The starting design is a 73-residue helical minibinder, and its target is an MGMT family protein from Glycomycetaceae. All structures and binding outcomes here come from computed models of the complex, not from measurement.

Target sequence: MQEHEWSEQVEEVLNRLPEGTWTSYGELAELVGTGPRQVARFLAQGYGVANAFRVLRSNGTVSDGFRWSNPTYPDVHDALRCAGIRLSTNRVADSAQRLDAEELRELLKPDFEAHS

Starting binder: NDAEFVRQFMIKRLRNRMKKAIKASSRRGGISARESRRLRDEVERMSDRDFLSYARRVPSFRDFHSSDLAALA

Backbone model:
Amino acid sequence: MQEHEWSEQVEEVLNRLPEGTWTSYGELAELVGTGPRQVARFLAQGYGVANAFRVLRSNGTVSDGFRWSNPTYPDVHDALRCAGIRLSTNRVADSAQRLDAEELRELLKPDFEAHS
Amino acid sequence: NDAEFVRQFMIKRLRNRMKKAIKASSRRGGISARESRRLRDEVERMSDRDFLSYARRVPSFRDFHSSDLAALA
Repeated sequence: MQEHEWSEQVEEVLNRLPEGTWTSYGELAELVGTGPRQVARFLAQGYGVANAFRVLRSNGTVSDGFRWSNPTYPDVHDALRCAGIRLSTNRVADSAQRLDAEELRELLKPDFEAHS
Repeated sequence: NDAEFVRQFMIKRLRNRMKKAIKASSRRGGISARESRRLRDEVERMSDRDFLSYARRVPSFRDFHSSDLAALA
């Protein structure tokens, strides 16, 4: 298996994030069976993963290492608000909007994908 | 229909979180294990409309999830 055998699951679940939700490096790591640093490294390498900016530290703050792969967005906090995520005056994302690993796994189930 | 899928996902999420809160209340001694099981089963069987009405009446749950509940009105 490739070094990033879990990367397809990370890409798929982030592509399916409902508006107004975010998750953390730790929750993604739990979902796919790796460490938070490995997830952060994968996202930082600029693979163009959809919604990568919606992966935050577990306390709701943007990682110090976050960088846009596309310079179109000047402020990640504005992008988070446009995605329906509420931020406090201290730019902390609302924890009620955070999906945990169990909730992320629900996004990968065929029932969610197959509904019409 | 993306909007309907999102709505169903969010309601299921809140329903599961309510069941977890009911179970936590039982472990804290707020209700018996039998009553916790009855309430969790009832929450599972409620219609979406009845569940959202119920969730809005549970103070700590309502306060924590207020924006989600408003969006699902």

The binder sits on the target mainly through helix 1. Its Phe5, Val6 and Phe9 cover a nonpolar patch made of target Pro18, Leu99, Leu107 and Phe112. Further along, its Lys12, Arg13, Arg17 and Lys20 form salt bridges with target Glu106, Glu103 and Glu102, and both arginines hydrogen-bond to target backbone. From helix 4, binder Phe64 rests on target Ala96 and binder Ser67 on target Arg86.

## Trial 1: V6F, K12E

Predicted affinity following V6F and K12E, with the starting design as reference, decreases. Binder Val6 originally touches target Pro18, and binder Lys12 pairs with target Glu106, but the variant cannot be placed reliably. Repulsion between glutamates is a plausible cause, though the edits are not separated. The starting design remains the current lead.

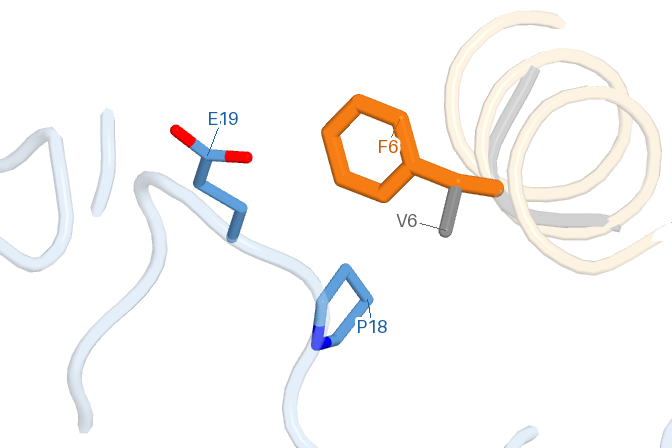
V6F laid onto the earlier pose, with the old side chain gray, the new one orange, and target Pro18 and Glu19 blue. Here and below, any dashes link polar atoms that lie close in one sampled model; the text goes by what most predictions agree on, which may be fewer bonds.

## Trial 2: R17Y

Computed binding verdict for R17Y: worsened. In the current lead, binder Arg17 bridges to target Glu103 and hydrogen-bonds to the backbone of target Arg98. Tyrosine offers this acidic surface no positive charge, which may be why the variant has no dependable pose. Arg17 stays.

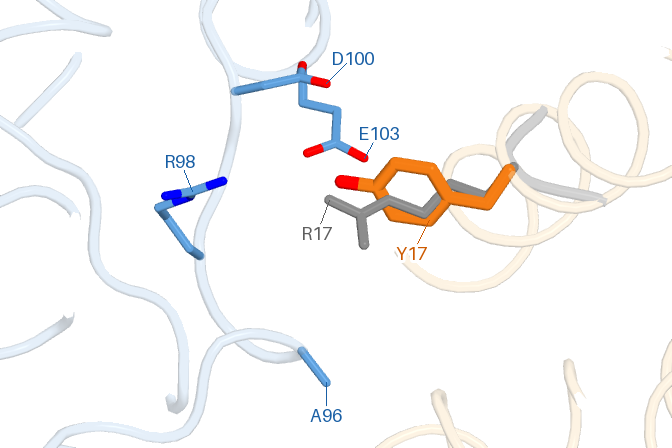
R17Y laid onto the earlier pose, near target Ala96, Arg98, Asp100 and Glu103.

## Trial 3: V6Y

The V6Y variant is predicted to bind the target better. Where valine touches target Pro18, the longer tyrosine lies against target Arg16 and hydrogen-bonds to its backbone, a likely source of the gain. The binder also shifts: its Phe9, Met10 and His65 meet target Glu106, Pro18 and Arg86 respectively, while its Phe64 leaves target Ala96. V6Y is carried forward.

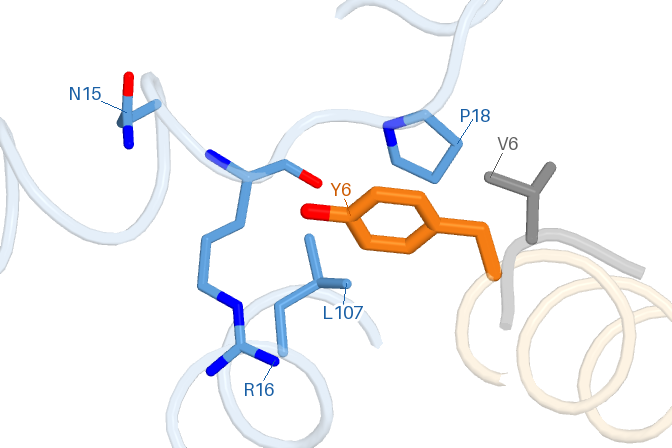
V6Y beside target Asn15, Arg16, Pro18 and Leu107.

## Trial 4: H65W

Modelled affinity following H65W falls far below that of the current lead. Binder His65, in helix 4, rests against target Arg86, and with tryptophan no trustworthy pose emerges. The larger ring may not fit this arrangement, so far as an unplaced variant allows any inference. The edit is dropped.

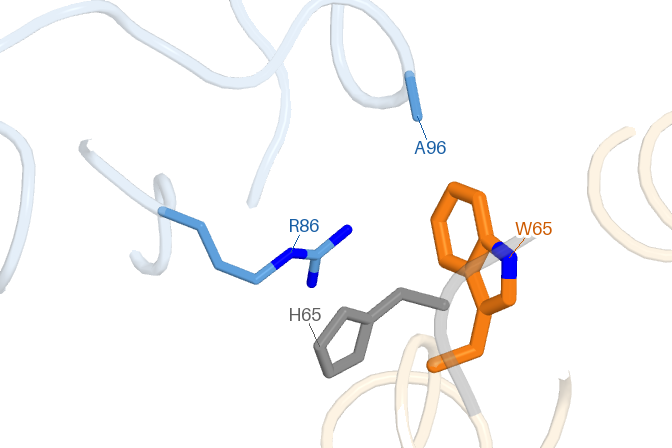
H65W with target Arg86 and Ala96.

## Trial 5: R17H

Predicted binding verdict for R17H: much worsened. Binder Arg17 reaches target Glu103 and the Arg98 backbone, whereas the variant's placement is uncertain. Histidine is shorter and mostly neutral. Together with R17Y, this suggests that the site needs a long, positively charged hydrogen-bond donor. Arg17 is retained.

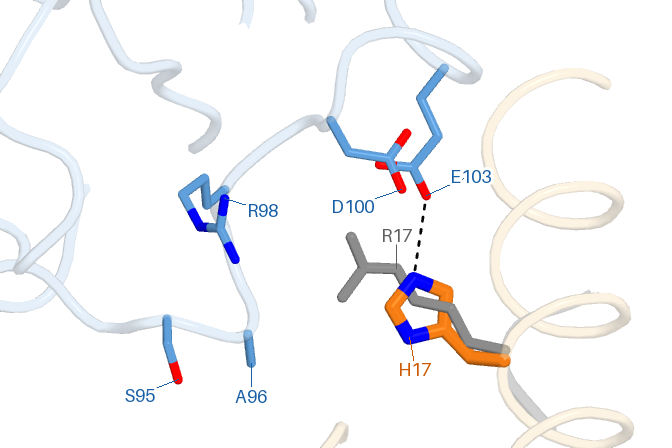
R17H among target Ser95, Ala96, Arg98, Asp100 and Glu103.

## Trial 6: M10W, S25A, V58N, S67F

The variant with M10W, S25A, V58N and S67F is expected to bind better. Binder Trp10 covers target Pro18 and Thr21 as methionine does, but with a broader surface. Binder Ser67 only grazes target Arg86, while Phe67 settles against target Ala96 and Gln97. Binder positions 25, in helix 1, and 58, in a loop, make no lasting contact before or after.

The pose moves, pressing binder Lys12 against target Glu106. Binder Arg17 loses its backbone hydrogen bond, and binder His65 and Asp68 release target Arg86. The new aromatic rings plausibly supply the gain, but no edit is isolated. All four enter the current lead.

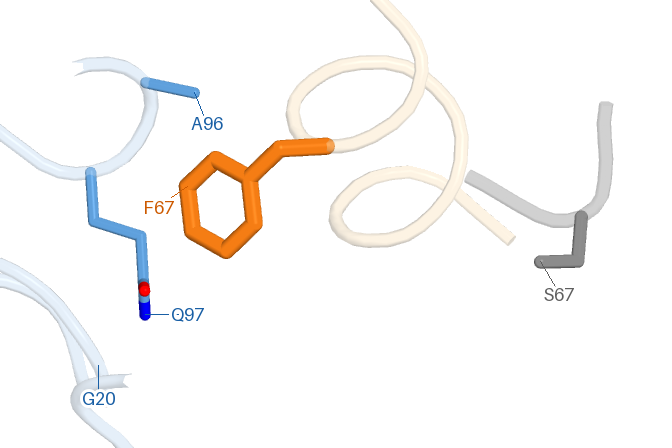
S67F near target Gly20, Ala96 and Gln97, with the old binder laid onto the new pose.

## Trial 7: K12E, F67Y

Computed affinity following K12E and F67Y decreases sharply against the current lead. There, binder Lys12 pairs with target Glu106 despite the nearby positive charge of target Lys109, and binder Phe67 lies on target Ala96 and Gln97. The variant has no reliable pose. A second loss involving K12E casts suspicion on the charge reversal, although the added hydroxyl at position 67 could also matter. Neither edit is kept.

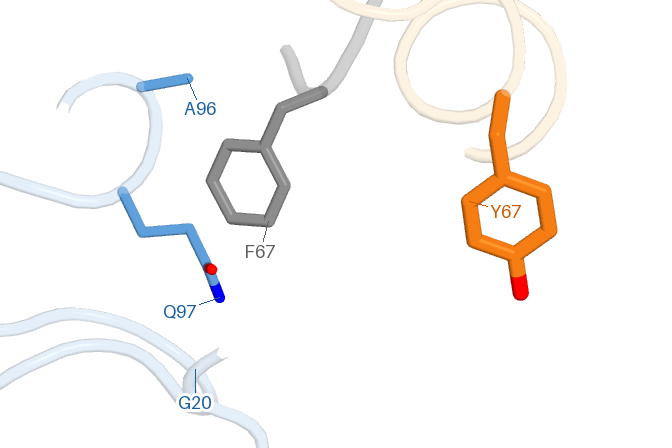
F67Y laid onto the earlier pose, beside target Gly20, Ala96 and Gln97.

## Trial 8: Y6L

Modelled binding verdict for Y6L: greatly worsened. Leucine preserves the contact with target Pro18, but its side chain cannot hydrogen-bond to the backbone of target Arg16. A new contact between binder Phe5 and target Asp111 does not compensate. Tyrosine's reach and hydroxyl appear to matter beyond simple nonpolar contact, and Tyr6 stays.

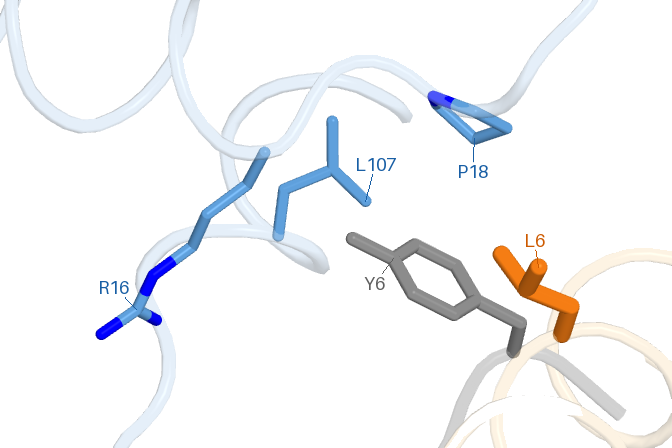
Y6L with target Arg16, Pro18 and Leu107.

## Trial 9: F61I, H65Y

The variant with F61I and H65Y is predicted to bind better. Neither of these helix 4 positions holds a consistent contact with the target before or after, so the contacts do not explain the gain. An effect on how the helix sits within the binder is possible. Both edits are carried forward.

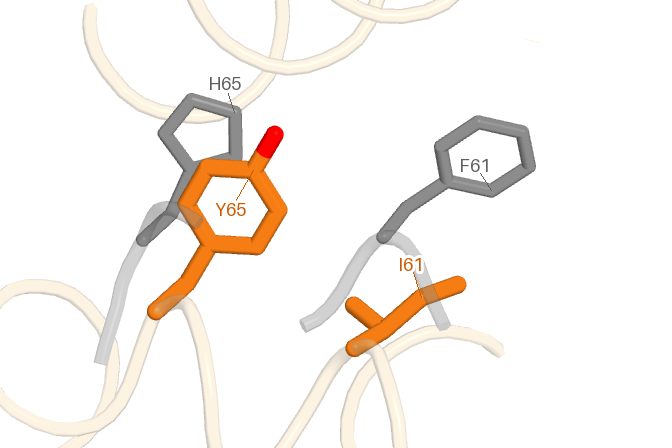
F61I and H65Y, with the old binder laid onto the new pose and no target residue close enough to draw.

## Trial 10: F5Y, F67L

Expected affinity following F5Y and F67L drops steeply. In the current lead, binder Phe5 nestles against target Arg16, Leu107 and Phe112, and binder Phe67 now lies over target Gly20, Thr21 and Gln97. The variant cannot be positioned with confidence. A hydroxyl in a largely nonpolar site, the loss of a flat ring at position 67, or both could be responsible. Both edits are discarded.

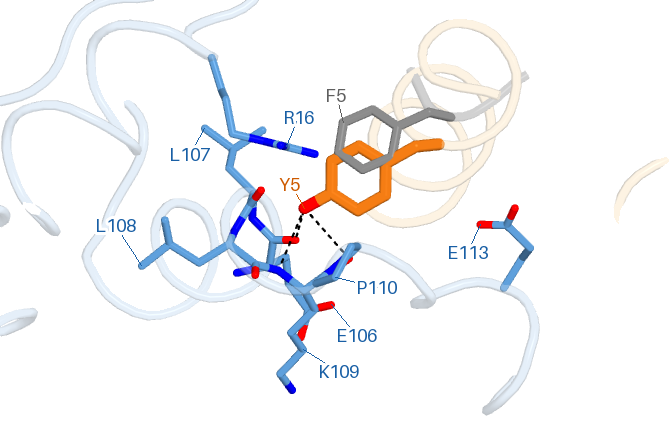
F5Y among target residues including Arg16, Glu106, Leu107 and Pro110.

## Trial 11: W10F, F67N

Computed binding verdict for W10F with F67N: much worsened. Binder Phe10 still meets target Pro18 and Thr21, though with a smaller ring. Binder Asn67 trades the contact with target Gly20, Thr21 and Gln97 for a hydrogen bond to target Arg86. That bond probably cannot repay the lost aromatic surface, but each edit's share is unknown. The current lead stands.

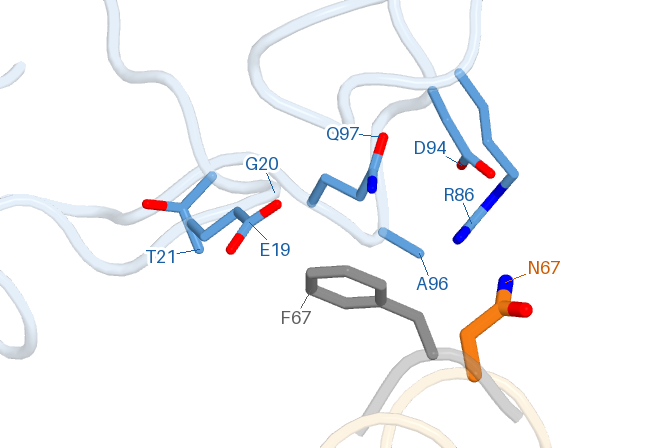
F67N with target residues including Gly20, Thr21, Arg86 and Gln97.

## Trial 12: K20R, R34E

The variant with K20R and R34E binds better in the prediction. Binder Lys20 pairs only with target Glu102, whereas arginine's broad charged tip spans target Asp100 and Glu102. Binder Arg17 also recovers its links to target Glu103 and the Arg98 backbone. Binder position 34, in helix 2, has no regular partner on the target either way. K20R is thus the more direct explanation, though it is not tested alone. Both edits join the current lead.

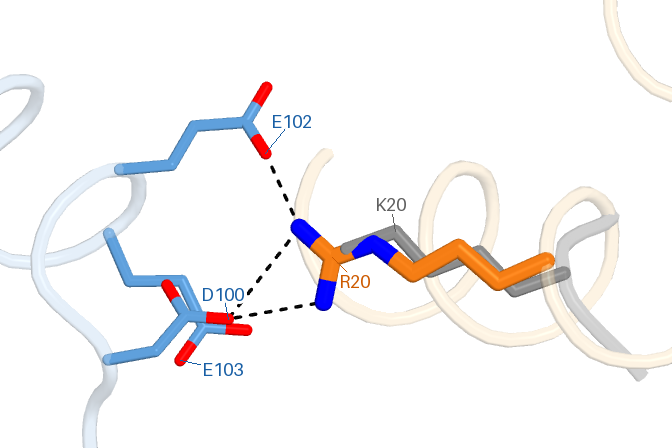
K20R facing target Asp100, Glu102 and Glu103.

## Trial 13: S66G

Predicted affinity following S66G, with the current lead as reference, decreases greatly. Binder Ser66 has no persistent target contact, and glycine merely brushes target Arg86, but neighbouring binder Phe67 comes away from target Thr21 and Gln97. Glycine tends to loosen helices, so the loss may reflect poorer support for that ring by helix 4. Ser66 stays.

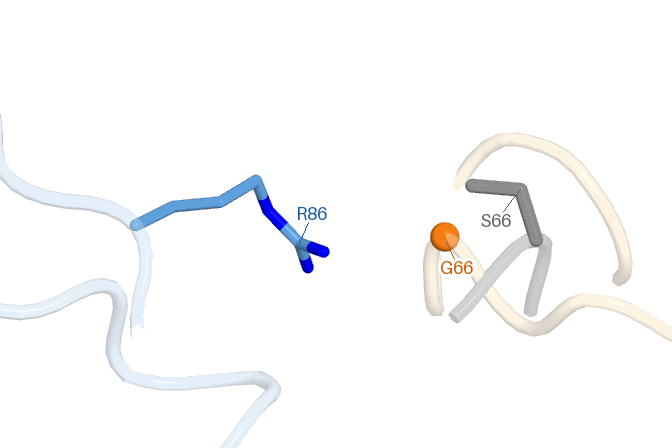
S66G near target Arg86.

## Trial 14: K12R, R13Y, F67L, D68W

Modelled binding verdict for K12R, R13Y, F67L and D68W together: severely worsened. In the current lead, binder Arg13 hydrogen-bonds to the backbone of target Ala96 and Arg98 and pairs with target Glu103. Binder Lys12 pairs with target Glu106, binder Phe67 covers target Thr21 and Gln97, and binder Asp68 skims target Ala96. No credible pose is found for the variant. Removing Arg13 or Phe67 seems the likeliest cause, but the four edits are confounded. None is kept.

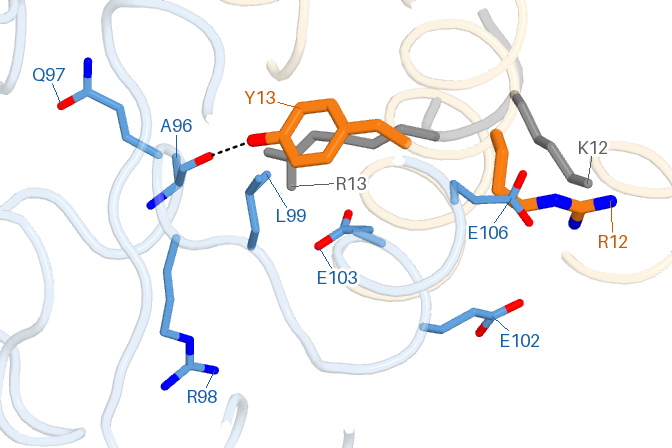
R13Y and K12R with target residues including Ala96, Arg98, Glu103 and Glu106.

## Trial 15: R49E, Y54L

The variant with R49E and Y54L is expected to bind worse. Both positions lie in helix 3, without sustained target contact in either form. Even so, binder Arg17 loses target Glu103 and the Arg98 backbone, and binder Arg20 loses target Asp100. The effect is presumably indirect, through the binder's charge or internal packing. The edits are dropped.

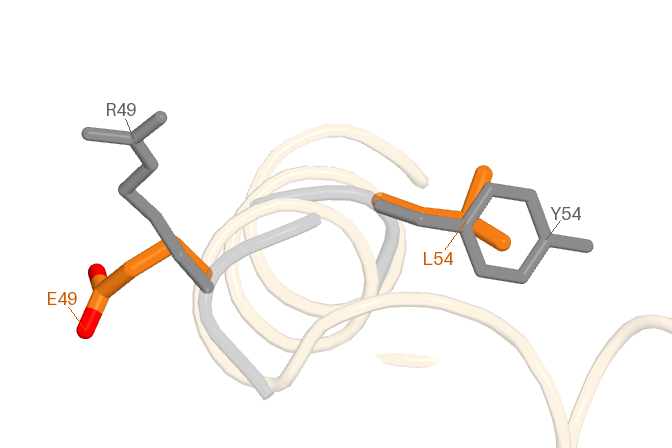
R49E and Y54L, with no target residue near enough to draw.

## Trial 16: F51L, F64K

Computed affinity following F51L and F64K is roughly maintained. Binder positions 51, in helix 3, and 64, in helix 4, do not consistently engage the target before or after. Binder Arg17 and Arg20 lose the same contacts as in trial 15, so those losses alone seem insufficient to explain that earlier decline. The current lead is unchanged.

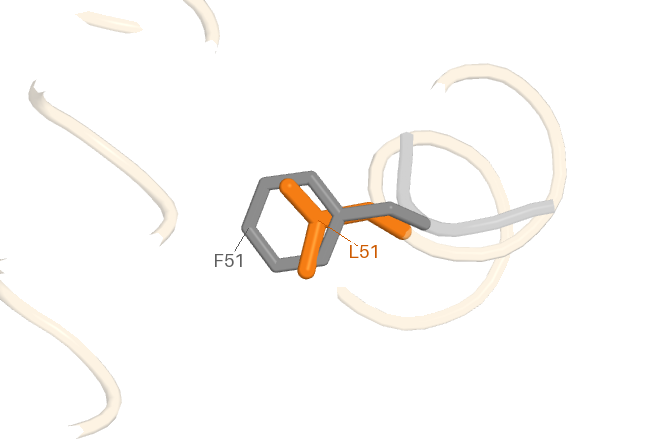
F51L, with no target residue within drawing range.

## Trial 17: R49E, F51L

Predicted binding verdict for R49E with F51L: worsened. Neither helix 3 position has a stable target contact, old or new, yet the binder moves and its Phe67 leaves target Thr21 and Gln97. R49E also features in the loss in trial 15, while F51L is tolerated in trial 16. This points toward R49E without isolating it. Neither edit is kept.

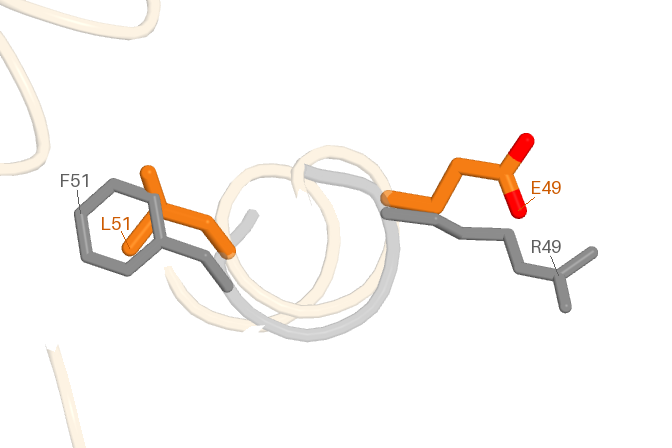
R49E and F51L, with no target residue close enough to show.

## Final design

The best design overall comes from trial 12 and is predicted to bind far better than the start, with a confidently modelled interface. It carries V6Y, M10W, K20R, S25A, R34E, V58N, F61I, H65Y and S67F.

Final binder: NDAEFYRQFWIKRLRNRMKRAIKAASRRGGISAEESRRLRDEVERMSDRDFLSYARRNPSIRDFYSFDLAALA

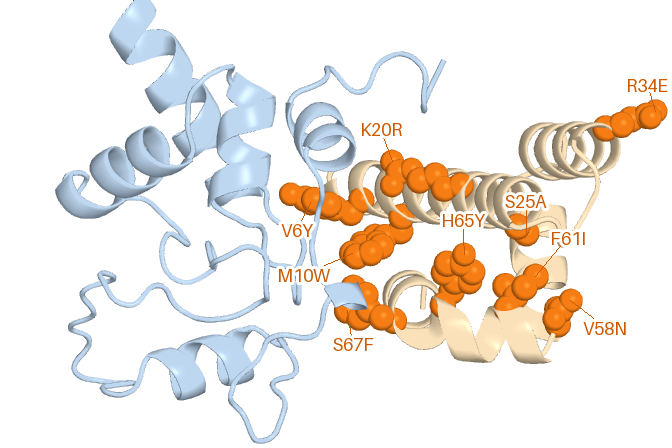
The whole final complex, with the target pale blue, the binder pale orange and side chains that differ from the start as orange spheres.

## What the target wants

The predictions favor a binder whose helix 1 presents an aromatic cluster followed by a run of positive charges. Binder Phe5, Phe9 and Trp10 cover the surface around target Pro18, Thr21, Leu99 and Leu107. Position 6 does best with tyrosine, which adds a hydrogen bond to the backbone of target Arg16. Binder Lys12, Arg13, Arg17 and Arg20 complement the acidic strip of target Asp100, Glu102, Glu103 and Glu106, with Arg13 and Arg17 also reaching target backbone. On helix 4, the favored residue at position 67 is phenylalanine, lying against target Thr21 and Gln97.

Single edits argue against leucine at binder position 6, tyrosine or histidine at 17, tryptophan at 65 and glycine at 66. Combined edits argue, less firmly, against glutamate at 12 or 49 and against replacing Phe5, Trp10, Arg13 or Phe67. Positions away from the interface also deserve care, since the predictions appear to favor a scaffold that holds the contacting side chains in place.